# A nanobody interface on HisIE

A tyrosine in a surface loop stands out among the glutamates, basic residues and leucines of one site on the histidine biosynthesis bifunctional protein HisIE, the target of this nanobody. All structures and binding effects described here are computed rather than measured.

Target sequence: MAKEYTEELLIDFGSDGKKLLPVVTQDFTTKEVLILSFVNQEAFEETRRSGYATYWSRSRNELWKKGLTSGDLLRMEEIRINCEQNSLLYLVTPEGKGACHAKDESGMPFSSCYYRKITDSNKLEKI

Starting nanobody: QVQLQESGGGLVQPGGSLRLSCAASGLISDNYIMSWYRQAPGKERELVATTGTTERLTQYADSVKGRFTISRDNAKNTVSLQMNSLKPEDTAVYYCNLIDLANPGSTHYWGQGTQVTVSS

The two are predicted to dock like this:
């Protein structure tokens, strides 16, 4: 049966578990898209075990739990998967001040990492 | 009710070593984050090291990388901080912190602290 029509979880993390899947993280209540990041098998399993969103940092080559040091943790409500089982949607409740590491002028973390729009003049404008 | 007890502080000469320990009681699972913080006189409390639900989620302050090692024993609900190559600027009260992820709302628990003094 094709991946689109099976009830089986058939995520391909590769034979060594290191293949990355993209993950969109979204606020469960507001539906705001917060972060786009990646997971390998270890990050996916740690998310399910702990109940808190955990990713794989490609630049640092390590596990990354959002809010581990800041306390801006992302509590998992639900994990959804796309039709071909090659991308994930993390539905979360943020337990801190914001999901992004970037901060506004008052020192408050942005709620989402998508806090700027691209203008017709190729500049960035805060939303 | 989670309670934390630190031990292992003391007076040590520069270049020396100490091992701090923090024992947690009252936990229902191993789903928690443990951290060491420190506070020197007149300074704000600062993060030293954190270990998550797995040892692969370990972070250090830049000032202690390569000198301090955090480790976790889930069977005993104990976290340790091995402090090598100690410097006078490491002098502080060291506090254990725990965030219990098994309870909604992620409550922070703090120990009472243990003094580390690095002086010749």
């Amino acid at each position: 049966m094709a991946k689109e029509y099976t009830e089986e979880l058939l995520i391909d993390f590769g034979s060594d578990g290191k293949k990355l899947l993209p993950v969109v993280t979204q606020d469960f209540t507001t539906k705001e898209v917060l972060i786009l990041s990646f997971v390998n098998q270890e990050a996916f399993e740690e998310t399910r075990r702990s109940g808190y969103a955990t990713y794989w940092s490609r630049s640092r080559n390590e596990l990354w739990k959002k809010g581990l040091t800041s306390g801006d943790l992302l509590r998992m409500e639900e994990i959804r998967i796309n039709c071909e089982q090659n991308s994930l949607l993390y539905l979360v409740t943020p337990e801190g001040k914001g999901a992004c590491h970037a901060k506004d002028e008052s020192g408050m973390p942005f709620s989402s990492c998508y806090y700027r729009k691209i203008t017709d003049s190729n500049k960035l404008e805060k939303i | 009710q989670v309670q934390l007890q630190e031990s292992g502080g003391g007076l040590v000469q520069p270049g020396g070593s100490l091992r701090l320990s923090c024992a947690a009681s009252g936990l229902i699972s191993d789903n928690y984050i443990m951290s060491w913080y420190r506070q020197a006189p007149g300074k704000e409390r600062e993060l030293v090291a954190t270990t998550g639900t797995t040892e692969r989620l370990t972070q250090y302050a830049d000032s202690v990388k390569g000198r301090f090692t955090i480790s976790r024993d889930n069977a005993k609900n104990t976290v340790s901080l091995q402090m090598n190559s100690l410097k006078p600027e490491d002098t502080a009260v060291y506090y254990c912190n725990l965030i219990d992820l098994a309870n909604p709302g992620s409550t922070h628990y703090w120990g009472q602290g243990t003094q580390v003094t690095v002086s010749s």

Numbering is sequential along each chain and follows no antibody scheme. Each round makes substitutions in the template, the best design so far.

## CDR1 and CDR2

In round 1, the predicted effect of S29F with M34A on affinity is severely detrimental. Neither CDR1 residue steadily touches HisIE in the template, yet the variant cannot be reliably placed on the target. The contacts do not explain the loss.

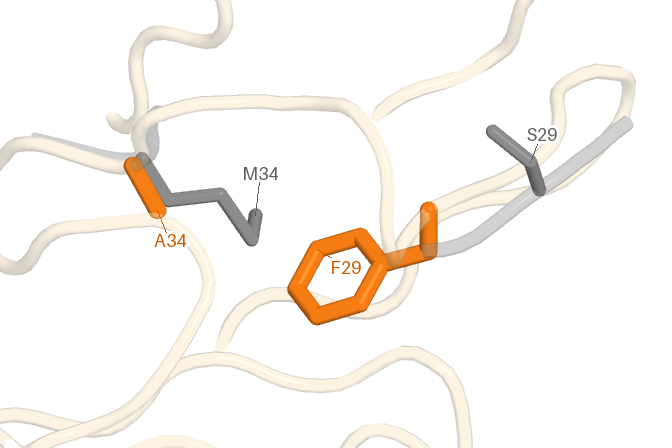
S29F and M34A overlaid on the template pose, with old side chains gray and new ones orange; target residues, blue in close-ups, are too distant to appear. Here and below, any dashes link polar atoms that lie close in one sampled model; the discussion ignores those that don't recur across predictions.

The expected outcome of round 2, T54I with L57F, is a large loss of binding. In the template's CDR2, T54 only grazes the target, whereas L57 nestles against HisIE E46, T54, L63, W64 and K65. The variant has no dependable pose. A phenyl ring may be too bulky there, although the substitutions cannot be separated.

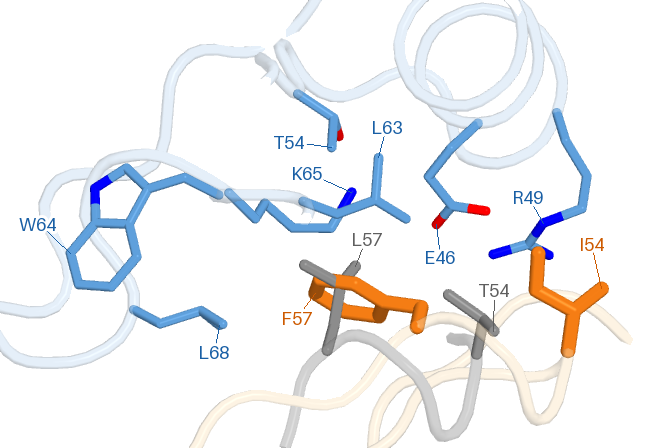
Nanobody T54I and L57F beside target E46, R49, T54, L63, W64 and K65.

The R56H variant of round 3 shows much poorer predicted binding. Nanobody R56 lies against the helical target residue E42 and forms a salt bridge with it. Histidine, shorter and mostly neutral, probably cannot sustain that pairing, and no convincing complex emerges.

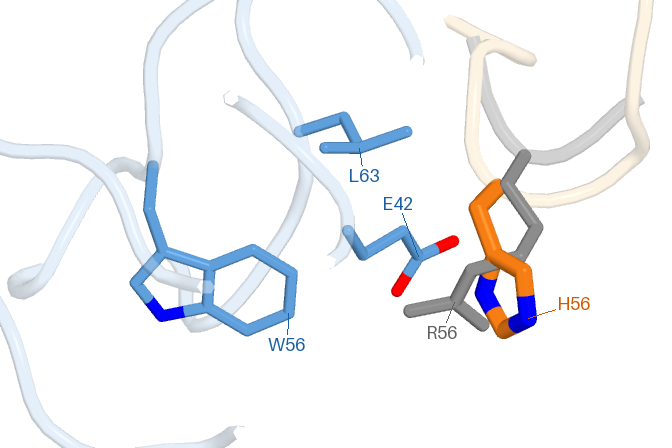
R56H beside target E42, W56 and L63.

In round 4, I33M with R56F is predicted to weaken binding greatly. Nanobody I33, in CDR1, rests on target L68 in the template, but the variant's placement is uncertain. Phenylalanine offers no charge to target E42, and flexible methionine may add a cost of its own.

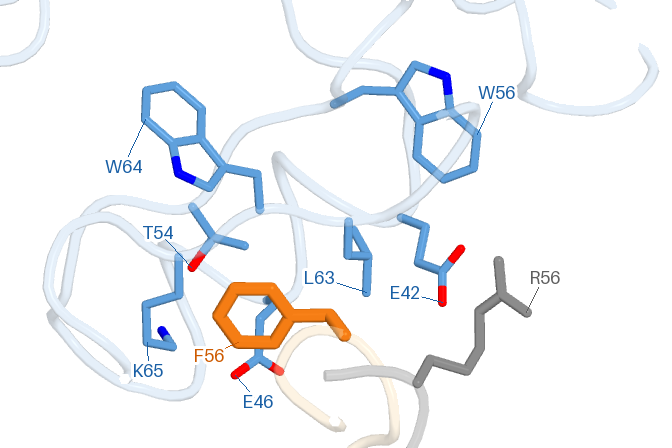
R56F overlaid on the template pose, near target E42, W56 and L63.

Modelled binding after N31Y and T53Y, in round 5, is far worse than the template's. Nanobody N31 hydrogen-bonds to the backbone of target S50, while nanobody T53 bonds to target E46 and, through its own backbone, to R49. These close polar contacts may leave little room for tyrosines, and the variant finds no clear orientation.

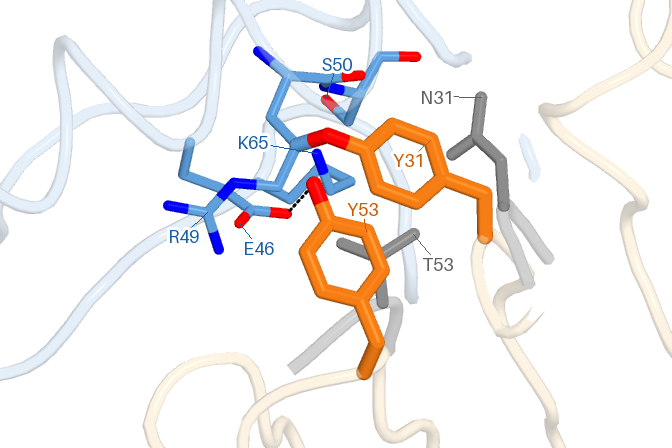
N31Y and T53Y beside target E46, R49, S50 and K65.

In round 6, the computed effect of R56V on affinity is strongly detrimental. Valine has neither the reach nor the charge to bridge to target E42, which plausibly explains why the complex is no longer well defined.

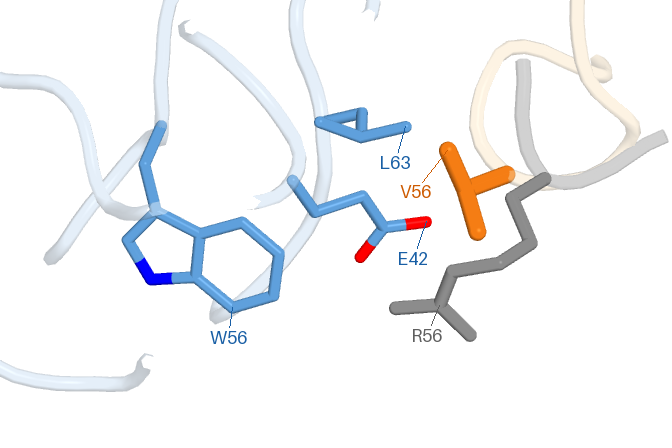
R56V overlaid on the template pose, near target E42, W56 and L63.

The predicted outcome of round 7, R56N with L57I, is a large loss of binding. No reliable pose remains. Neutral asparagine cannot replace the salt bridge to target E42, and isoleucine, branching nearer the backbone, may fit less well against target L63, W64 and K65. Either substitution could be responsible.

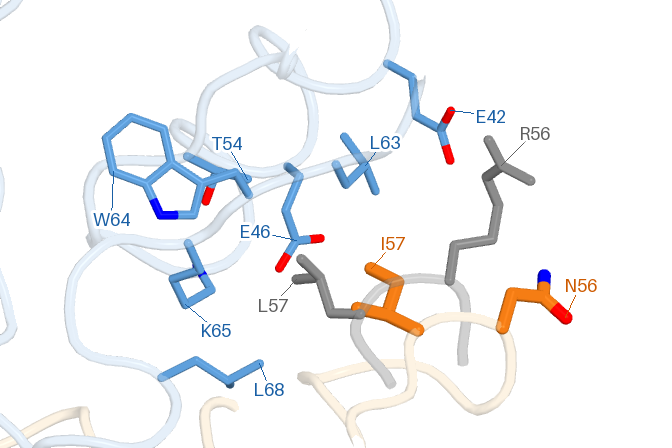
R56N and L57I overlaid on the template pose, near target E42, E46, L63, W64 and K65.

## CDR3 alongside CDR2

In round 8, the variant carrying L101I and S106T shows much poorer modelled binding. In the template's CDR3, L101 leans on the target's loop tyrosine, Y52, and S106 hydrogen-bonds to target Y52 and E95. Both replacements branch beside the backbone and might crowd this region, but the variant's position is too uncertain to tell.

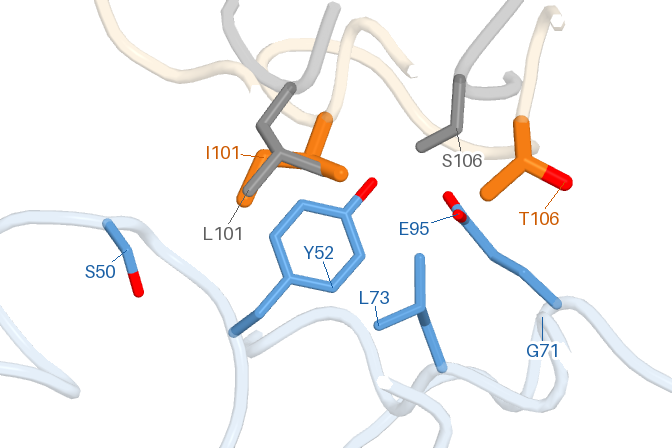
L101I and S106T overlaid on the template pose, near target Y52, L73 and E95.

In round 9, R56K with S106A is expected to weaken binding. Lysine preserves the packing and salt bridge with target E42, and the complex stays defined, suggesting that positive charge matters at position 56. Alanine loses the hydrogen bonds to target Y52 and E95 and merely brushes them. That could account for the decline, though lysine may also be an imperfect substitute.

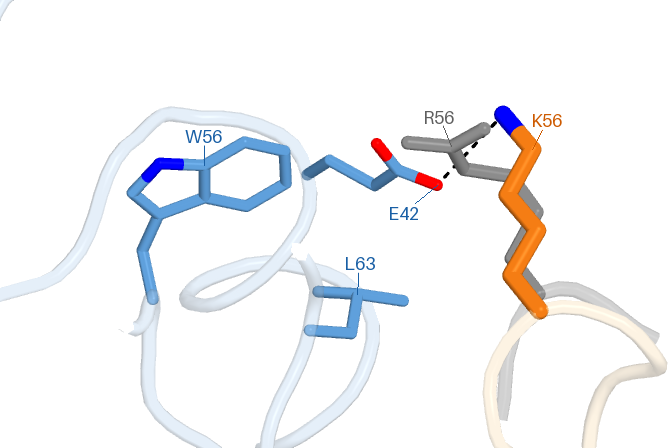
R56K beside target E42, W56 and L63.

Predicted binding after P104R, in round 10, is better than the template's. The CDR3 proline makes no steady target contact, whereas arginine reaches a HisIE strand, lies along R75 and forms a salt bridge with E77. These gains apparently outweigh the nearby like charge of R75. Elsewhere, nanobody T53 gains contact with target K65, and nanobody L57 loses contact with target E46. P104R enters the template.

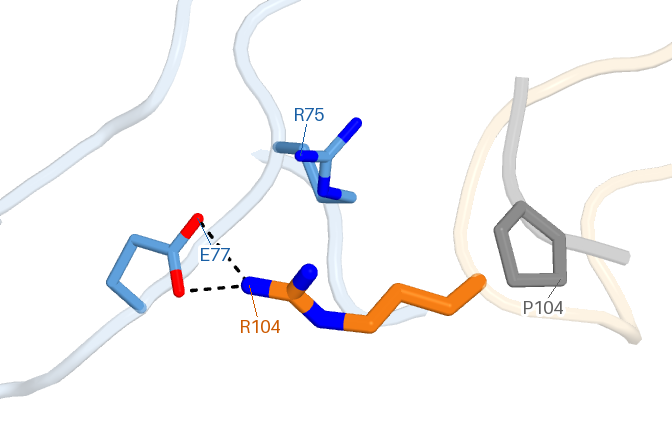
P104R beside target R75 and E77.

In round 11, the expected effect of T54V with R104L on affinity is severely detrimental. Valine removes the hydroxyl of nanobody T54, which now rests against target E46, and leucine cannot pair with target E77. The variant has no trustworthy pose. Since the starting design docks without that salt bridge, its removal is probably only part of the explanation.

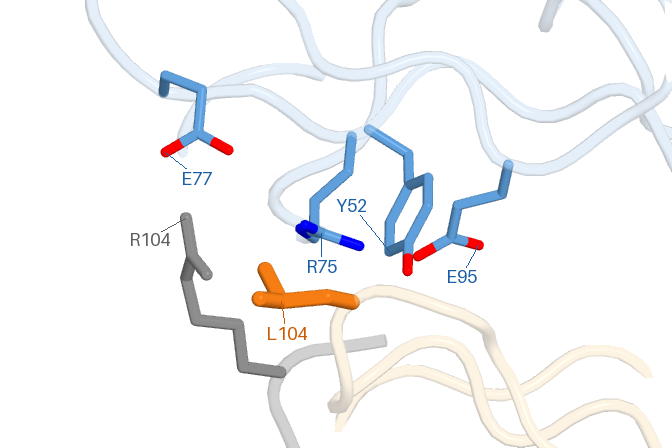
R104L overlaid on the template pose, near target Y52, R75, E77 and E95.

## The target loops bearing Y52 and L68

The computed outcome of round 12, L101Y, is a large loss of binding. Leucine supplies a compact nonpolar contact with target Y52, whereas the tyrosine variant cannot be placed with confidence. Its larger, polar-tipped ring probably fits this space poorly.

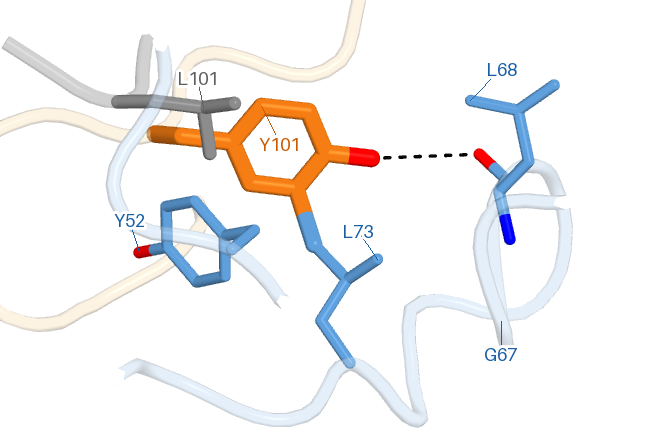
L101Y beside target Y52, G67, L68 and L73.

The I33L variant of round 13 shows much poorer predicted binding. Leucine keeps the contact with target L68 and adds K65, while nanobody Q59 gains contacts with target W64 and the K65 backbone. Nanobody T53 loses its packing against target S50 and K65, and bonds to R49 through its side chain instead of its backbone. The interface seems to shift, but these exchanges do not readily explain so large a loss.

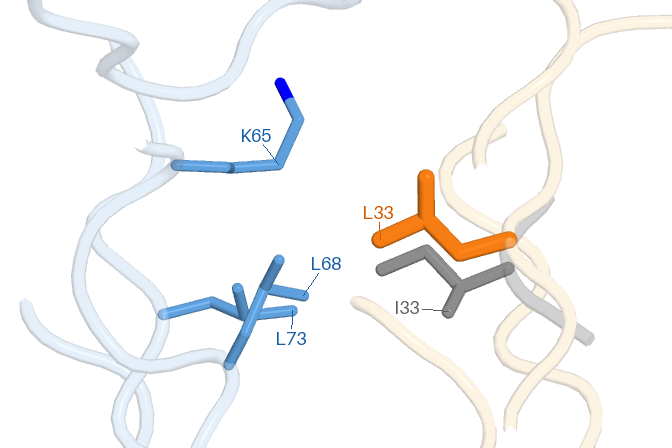
I33L beside target K65, L68 and L73.

In round 14, I33V with Q59N is predicted to weaken binding greatly. Both substitutions shorten side chains near target L68, which nanobody I33 contacts and Q59, in CDR2, only skims. Reduced coverage of this loop is a possible cause, although no dependable structure shows it.

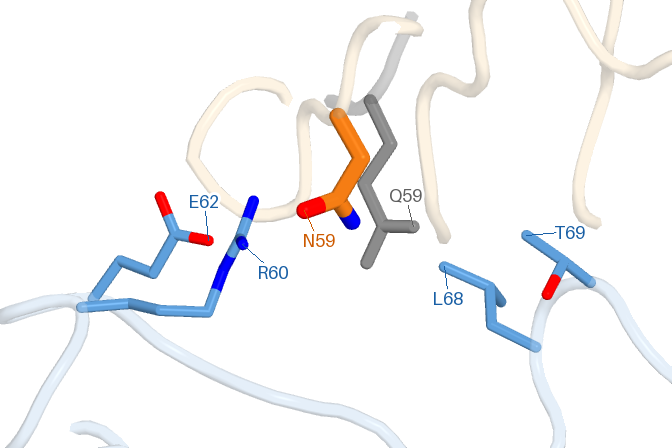
Q59N beside target R60, E62, L68 and T69.

## The margins of CDR3 and CDR1

Modelled binding after G105P and H108R, in round 15, is better than the template's. In CDR3, proline settles against target E95, which glycine only grazes, and may also stiffen the loop. Arginine just reaches target G71, where histidine has no steady contact. CDR2 contacts shift too: L57 regains target E46 and Q59 meets target L68, while nanobody T53 and T54 lose some packing. Both substitutions are carried forward, their separate contributions unknown.

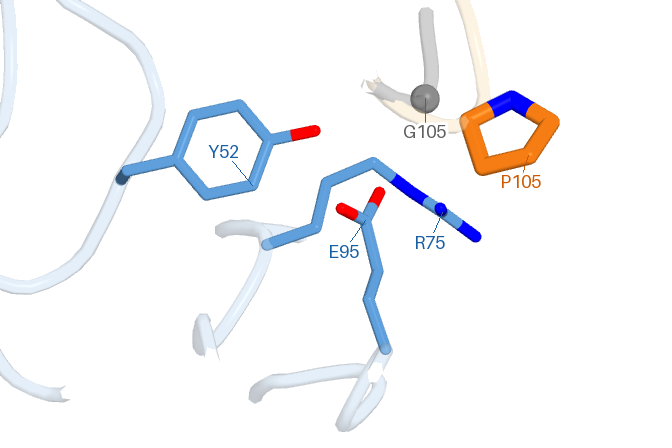
G105P beside target Y52, R75 and E95.

In round 16, the predicted effect of M34A with D100L on affinity is beneficial. Neither position, in CDR1 and CDR3 respectively, steadily contacts HisIE before or after. However, nanobody I33 now also touches target L73, and Q59 reaches target T69, suggesting an indirect adjustment of the loops. Both substitutions are retained. Because M34A also appears in round 1, that loss may stem from S29F or from the different surrounding sequence.

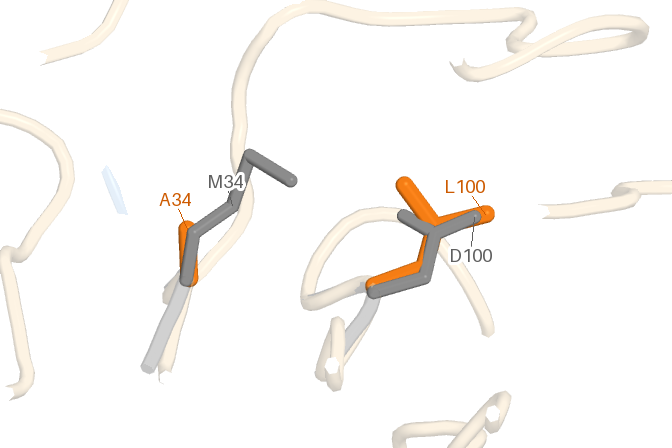
M34A and D100L, with no target residue near enough to draw.

## The assembled interface

The best design combines M34A, D100L, P104R, G105P and H108R. It is predicted to bind far better than the starting nanobody, with a confidently modelled interface.

Final nanobody: QVQLQESGGGLVQPGGSLRLSCAASGLISDNYIASWYRQAPGKERELVATTGTTERLTQYADSVKGRFTISRDNAKNTVSLQMNSLKPEDTAVYYCNLILLANRPSTRYWGQGTQVTVSS

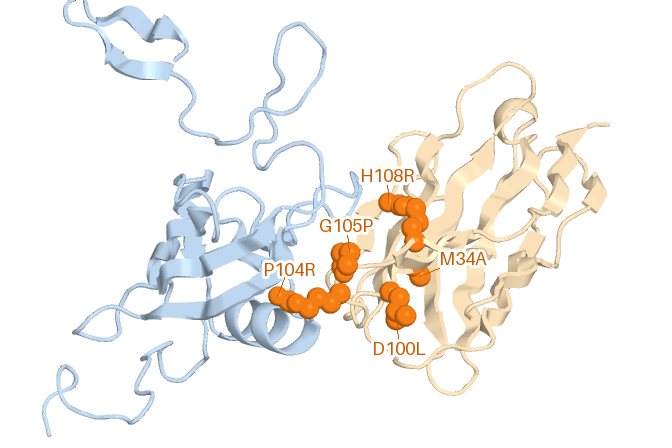
The final complex, with HisIE pale blue, the nanobody pale orange and side chains that differ from the start as orange spheres.

The predictions favor a binder with long, positive side chains facing the target's glutamates: R56 for E42, and R104 for E77 and the neighboring M76 backbone. They also favor aliphatic side chains of particular shapes, with I33 against target L68 and L73, L57 against target L63, W64 and K65, and L101 against target Y52. Small polar binder residues supply hydrogen bonds, N31 to target S50, T53 to target E46 and R49, and S106 to target Y52 and E95. In the binder, P105 with R108, and A34 with L100, are favored as pairs.

The predictions argue against uncharged residues at binder position 56, tyrosine at 101, and even the conservative leucine at 33. Aromatic residues at 29, 31, 53 and 57 also look unfavorable, although that evidence comes only from paired substitutions.